# A helical minibinder against a NUDIX hydrolase

The starting design was a 69-residue minibinder that laid its third and fourth helices against a NUDIX family hydrolase from Bacillota. Structures and binding outcomes here all came from prediction, and nothing was measured.

Target: MILEEKTMKTEKLYEGRILNLRVDTVELSNKKYSKREIIEQKPAVVIIALDEEENVLLVRQYRKAVDKVLVELPAGKMEVGEDPLTSAHRELREETKFDAREMEFLFDSFASPGYTDEVMNYFLATDLYFSPLEQDADENVEMIKVPLKTIINEIDTYQIMDNKSIAGLMYVYLKRREK

Starting binder: GLSMKEIRELMLKVVGDNLPEFREQAEEIIEAAGDEDSQEGLPQLIAAFVSFVSAEQARQFLKAYDEAS

In silico complex, binder last:
């Protein structure tokens, strides 16, 4: 039987620009205690944007946490008070210079609930048009277009290695093949 | 298109072929994900699968999916 773990004490160890770290002391089922290390993060949006030719808009950027340039779906954290739909339009414009006349919510998921509360909100963007927003000065993001079928067959060739991008691409590919 | 059962079977085959030491754990998690046989459970199933596999193994699944469908 899976039981809830009652929080007995919370210690905030780090408060940063993009994440906070806390440690909760929790009560286990047999009156024993343990500590849970938890990273707090704002929810994020992930956008699968398709043009009329079924090309997916992807972004290349350096990911310091893994010291690699990766190719990923456009994604970003929601701003305070911003709903997911508004955030999806803003992030798409900032990272790809395009907006979409159709923005459909697909699903949400936890990014990695073993240690973070981050929620990922996935959107399908279609009917694209040029409508840029300026990126932050310290961001270096390059947009590329790749046919959906090609990227699915060559995921590792394109350095698509993050879960959100693989999951989003897999979902859209399977749904478009359902017919 | 493949049924949810067929998709689960392909996912478990990829895990079994590449990560045999995790087969029982993966089977338990993948079978529980997306509690329905309908495509409405597909996102949860994908999220579970992606948590176990590498990018190359995800590609192996997609190749098998295309060949079976």
């Amino acid at each position: 039987m899976i039981l809830e773990e009652k929080t007995m004490k919370t210690e905030k160890l780090y408060e940063g620009r993009i994440l906070n770290l806390r440690v909760d002391t929790v009560e286990l089922s047999n009156k024993k205690y343990s500590k849970r290390e938890i990273i707090e993060q704002k929810p994020a949006v992930v956008i699968i944007a398709l043009d009329e030719e079924e090309n997916v808009l992807l972004v290349r950027q350096y990911r310091k946490a893994v010291d690699k340039v990766l190719v990923e779906l456009p994604a970003g954290k929601m701003e305070v008070g911003e709903d997911p739909l508004t955030s999806a339009h803003r992030e798409l414009r900032e990272e790809t210079k395009f907006d979409a006349r159709e923005m459909e919510f697909l699903f949400d998921s936890f990014a990695s609930p073993g240690y973070t509360d981050e929620v990922m909100n996935y959107f399908l963007a279609t009917d694209l048009y040029f409508s840029p927003l300026e990126q932050d000065a310290d961001e270096n993001v390059e947009m590329i277009k790749v046919p959906l079928k090609t990227i699915i067959n060559e995921i590792d060739t394109y350095q698509i290695m993050d879960n959100k991008s693989i999951a989003g691409l897999m979902y859209v590919y399977l749904k478009r093949r359902e017919k | 298109g493949l049924s949810m059962k067929e998709i689960r079977e392909l996912m478990l085959k990829v895990v079994g072929d590449n990560l045999p030491e995790f087969r029982e754990q993966a089977e338990e998690i993948i079978e529980a994900a997306g509690d329905e046989d309908s495509q409405e459970g597909l996102p949860q199933l994908i999220a579970a699968f992606v948590s176990f596999v590498s990018a190359e193994q995800a590609r192996q699944f997609l190749k098998a999916y295309d060949e079976a469908s």

Below, residues numbered above 100 belong to the target and the rest to the binder. On helix 3, Leu42, Pro43, Ile46, Phe49 and Val50 covered a largely nonpolar surface that included Phe107, Ala167, Met170, Tyr171 and Leu174. Helix 4 added packing from Phe61, Leu62 and Tyr65, and salt bridges from Arg59 to Asp156 and from Asp66 to Arg177.

Each candidate was compared with the reference, the best design up to that point.

## The face around Met170 and Leu174

The first candidate changed tyrosine 65 to phenylalanine, which was predicted to be tolerated but did not displace the reference. The ring still met Leu174 and also reached Tyr173 and Arg177, so the hydroxyl appeared dispensable.

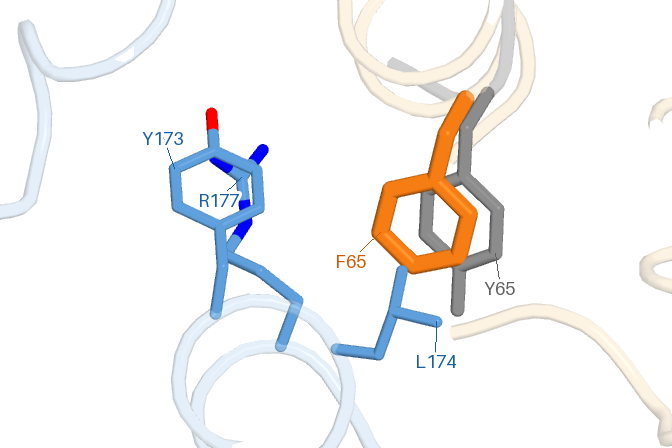
Tyrosine 65 to phenylalanine beside Tyr173, Leu174 and Arg177, with the old side chain gray, the new one orange and target residues blue. These views use one predicted model apiece and draw its polar contacts as dashes; the text counts only contacts that most of the models share.

Changing isoleucine 46 to tyrosine and alanine 58 to serine was strongly disfavored by the calculation, and no reliable complex emerged. Ile46 had nestled against Ala167, Met170 and Tyr171, while Ala58 had grazed Ile166 and Met170. A bulky ring may not have fitted, or a hydroxyl may have suited the nonpolar surroundings poorly.

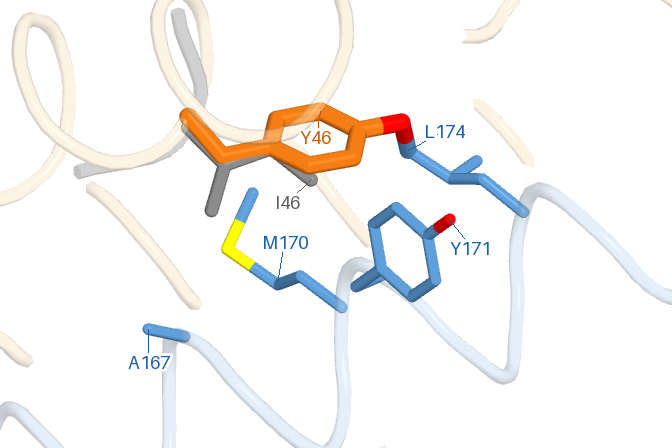
Isoleucine 46 to tyrosine, with Ala167, Met170, Tyr171 and Leu174.

Predicted affinity was far lower with glutamine 39 to tryptophan and phenylalanine 61 to arginine, and the binder's placement became uncertain. Gln39 had rested on Glu178, and Phe61 on Met170 and Leu174. Putting a charge on that hydrophobic pair was a plausible cause, though tryptophan could have contributed.

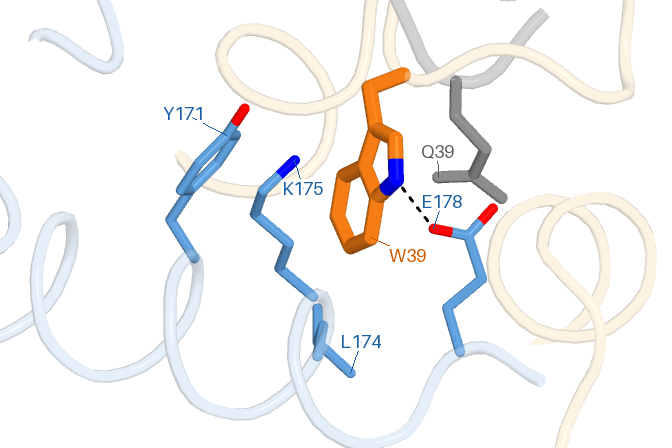
Glutamine 39 to tryptophan, with Tyr171, Leu174, Lys175 and Glu178.

Isoleucine 7 to lysine, paired with glutamate 56 to isoleucine, was predicted to be very damaging and gave no dependable binding mode. Ile7 had only brushed Leu174, and Glu56 had sat near the like charge of Asp156. Those contacts did not explain the loss, but lysine might have disturbed the binder's own fold.

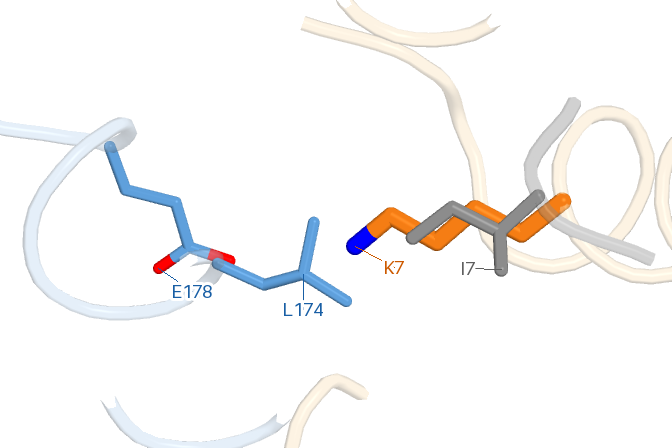
Isoleucine 7 to lysine, with Leu174 and Glu178.

A candidate combining phenylalanine 61 to isoleucine with leucine 62 to aspartate was far inferior by the score. It could not be docked with confidence. Both original residues had covered Met170, and Leu62 also met Ile152. Burying a carboxylate there would probably be costly, although the lost ring may also have mattered.

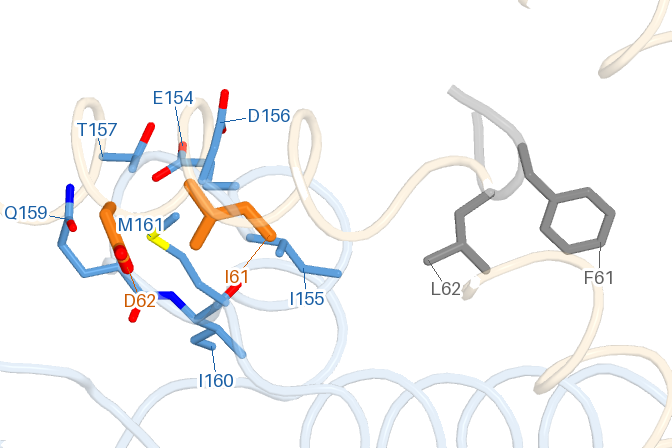
Leucine 62 to aspartate and phenylalanine 61 to isoleucine, laid onto the earlier pose, with the target stretch from Glu154 to Met161.

The calculation favored arginine 23 to lysine together with leucine 62 to phenylalanine, and both entered the reference. Neither residue at 23 had a lasting contact with the target. Phe62 kept Ile152 and Met170 and added Tyr173, while Ala55 and Glu56 settled against Asp156 and Tyr65 reached Arg177. Fuller hydrophobic packing by the ring was the likelier explanation, though it was not tested alone.

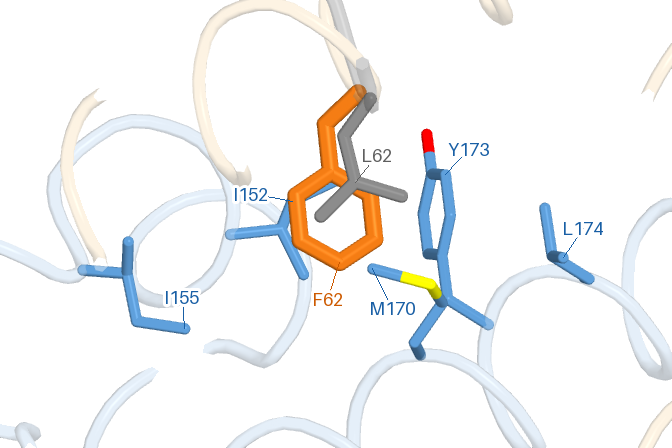
Leucine 62 to phenylalanine, with Ile152, Ile155, Met170, Tyr173 and Leu174.

## The target strand and the Asp156 edge

Alanine 47 to leucine was predicted to be advantageous and was carried forward. Alanine had made no stable contact, whereas leucine reached Phe107 and Ser109 on a target strand. The longer nonpolar side chain apparently extended the interface onto unused surface.

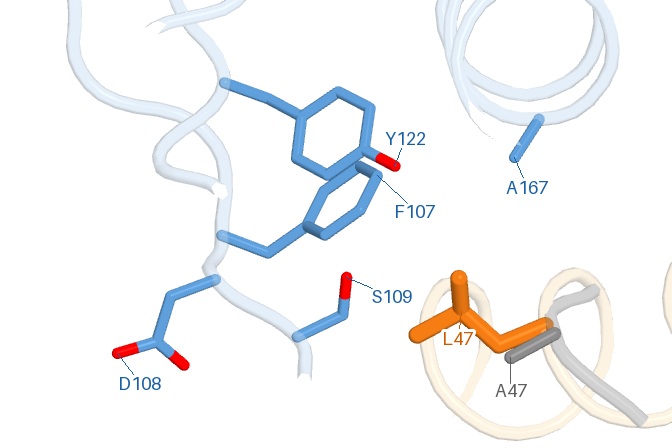
Alanine 47 to leucine, with Phe107, Asp108, Ser109, Tyr122 and Ala167.

With phenylalanine 49 to tryptophan and arginine 59 to asparagine, predicted affinity was lower. Tryptophan still lay on Met170. Asn59 hydrogen-bonded to Asp156 and the Ile155 backbone, but the salt bridge was gone, and Phe61 lost Leu174. Neutral hydrogen bonds may not have made up for the charge pair, or the larger ring may have shifted the packing.

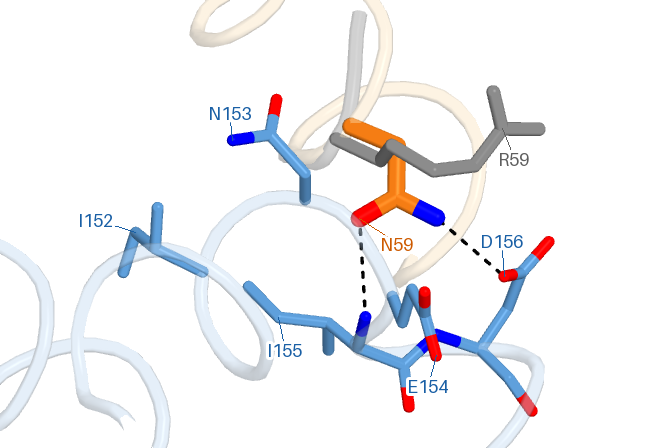
Arginine 59 to asparagine, with the target stretch from Ile152 to Asp156.

## Around the outer turns of helices 3 and 4

Phenylalanine 62 to methionine plus tyrosine 65 to phenylalanine proved far inferior by the score. Met62 touched the same partners as the ring had, and Phe65 added Tyr173, but Ala55 and Glu56 left Asp156 and Arg59 left Asn153. Since Phe65 had been tolerated earlier, suspicion fell on methionine, which may have supported helix 4 less firmly.

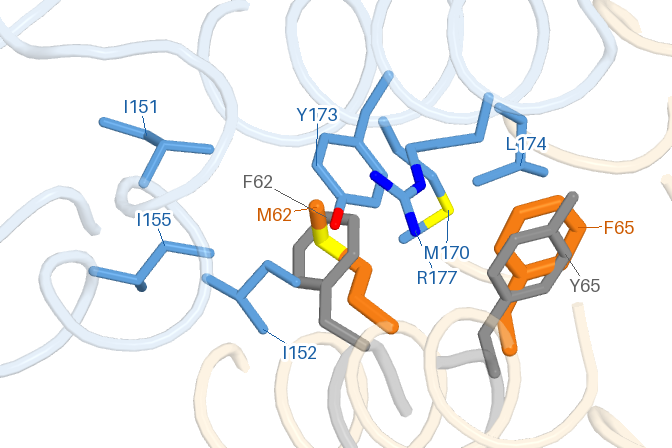
Phenylalanine 62 to methionine and tyrosine 65 to phenylalanine, with Ile152, Met170, Tyr173, Leu174 and Arg177.

The calculation strongly disfavored methionine 11 to tyrosine. This helix 1 residue had scarcely reached Met170, and as tyrosine it pressed on Leu174. Leu2 gained backbone hydrogen bonds to Arg177 and Lys179, but Leu42 lost Leu174 and Lys175. The ring seemed to have rearranged the complex at the expense of established packing.

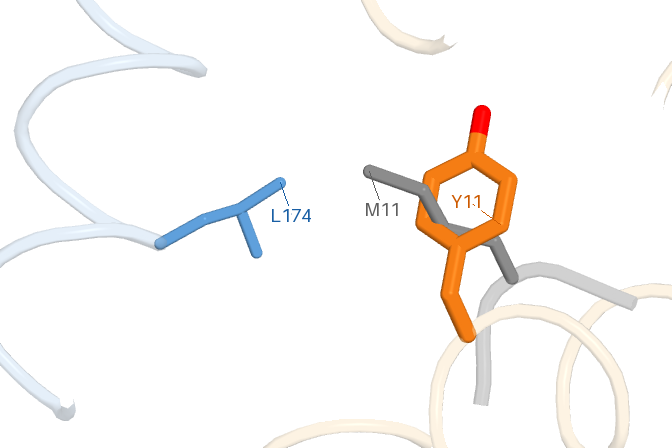
Methionine 11 to tyrosine beside Leu174, with the old binder laid onto the new pose.

Glutamine 39 to leucine left predicted affinity essentially unchanged, and the reference stood. Glutamine had been skimming Lys175 in this reference, while leucine leaned on Glu178. This charged rim probably offered little reward for a hydrophobic group.

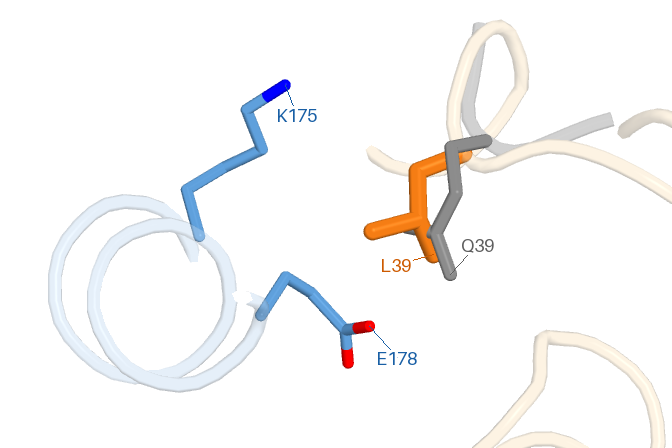
Glutamine 39 to leucine, with Lys175 and Glu178.

Together, leucine 42 to valine and valine 50 to methionine were predicted to be highly damaging. The shorter Val42 no longer reached Leu174, the longer Met50 lost Ala167, and Leu47 came off Phe107. Either size change could have unsettled helix 3.

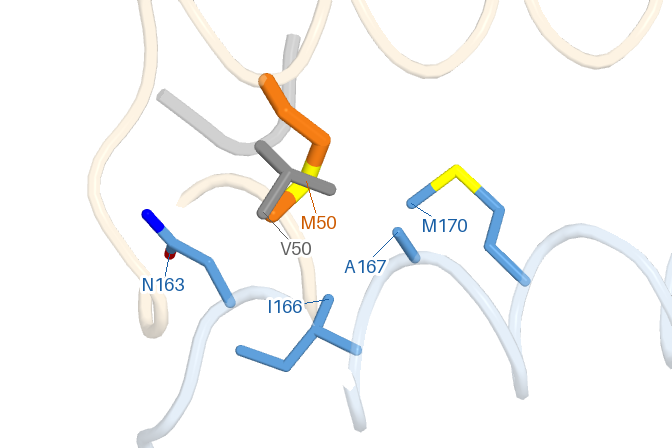
Valine 50 to methionine, with Asn163, Ile166, Ala167 and Met170.

## Helix 4 and the surface near Ile155

Alanine 55 to serine with glutamine 57 to glutamate was superior by the score and became the reference. Ser55 kept alanine's contact with Asp156, added Ile155 and hydrogen-bonded to the backbone of Ile160, while Glu56 drew back from Asp156. Position 57 stayed clear of the target throughout. A small hydroxyl satisfying a loop backbone group was the more evident explanation, though the substitutions were not separated.

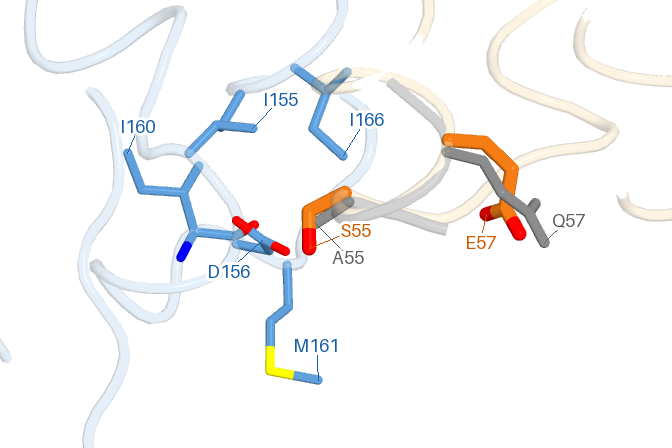
Alanine 55 to serine and glutamine 57 to glutamate, with Ile155, Asp156, Ile160, Met161 and Ile166.

Predicted affinity fell steeply for proline 43 to methionine with phenylalanine 62 to methionine. Met43 added Tyr122 and Ala167 to proline's partners, and Met62 added Leu174, yet Leu47 lost Ser109, Tyr65 lost Arg177 and Gln39 lost Glu178. This second setback involving Met62 suggested that a rigid ring fitted better, but Met43 might also have crowded the interface.

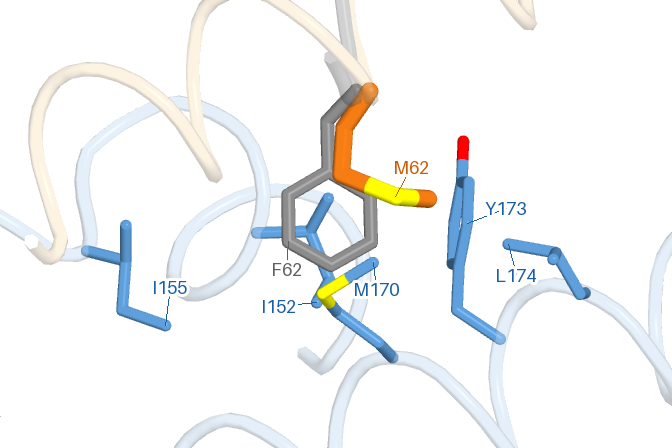
Phenylalanine 62 to methionine, with Ile152, Ile155, Met170, Tyr173 and Leu174.

Alanine 58 to glutamate was heavily disfavored by the calculation. Where alanine had lightly touched Ile166 and Met170, glutamate pushed against Ile166. Both bulk and charge were probably unwelcome in this nonpolar gap.

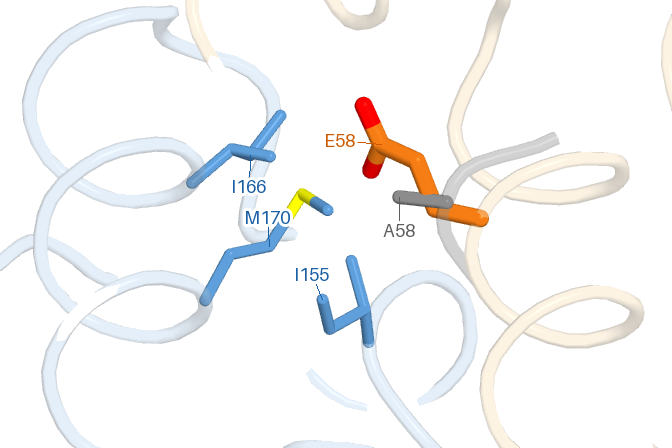
Alanine 58 to glutamate, with Ile155, Ile166 and Met170.

Alanine 58 to leucine, accompanied by serine 69 to isoleucine, also gave much lower predicted affinity. Leu58 met Ile166 and Ile69 firmed up serine's faint contact with Arg177, but Leu47 lost Phe107, Val50 lost Ala167 and Ser55 lost Ile155. Every replacement of Ala58 had fared badly, consistent with limited room, although only glutamate was tested alone.

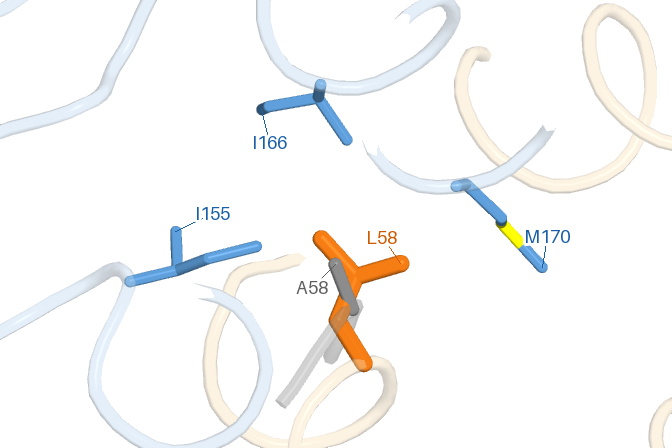
Alanine 58 to leucine, with Ile155, Ile166 and Met170.

Glutamate 56 to lysine was predicted to be tolerated, with no real gain, and was not retained. Lysine lay against Asp156, which glutamate had only grazed, but formed no salt bridge. Charge at this position seemed to matter little.

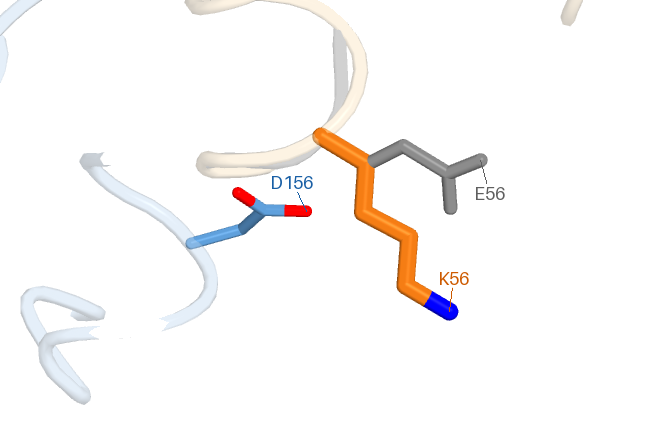
Glutamate 56 to lysine, with Asp156.

## What the target wants

The best design carried Lys23, Leu47, Ser55, Glu57 and Phe62. It was far superior to the start by the score, with a confidently predicted interface.

Final binder: GLSMKEIRELMLKVVGDNLPEFKEQAEEIIEAAGDEDSQEGLPQLILAFVSFVSSEEARQFFKAYDEAS

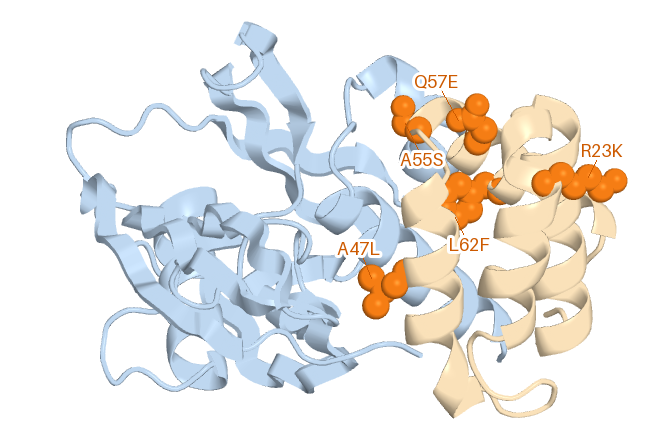
The final complex, with the target pale blue, the binder pale orange and side chains that differ from the start as orange spheres.

The predictions favored a closely fitted hydrophobic center. That meant aliphatic residues at 42, 46 and 50 and proline at 43 along the target helix bearing Met170, with aromatic rings at 49, 61, 62 and 65, and leucine at 47 to reach Phe107. At the edges they favored Ser55 by the Ile160 backbone, Arg59 opposite Asp156, and Asp66 by Tyr173 and Arg177. Several of these preferences rested on paired substitutions or, for Asp66, on contacts alone.

Positions 39 and 56 accepted leucine and lysine, respectively, without benefit. The calculations argued against charge at 58, 61 or 62, anything larger than alanine at 58, methionine at 62, tyrosine at 11, and resizing helix 3 residues that already fitted the target.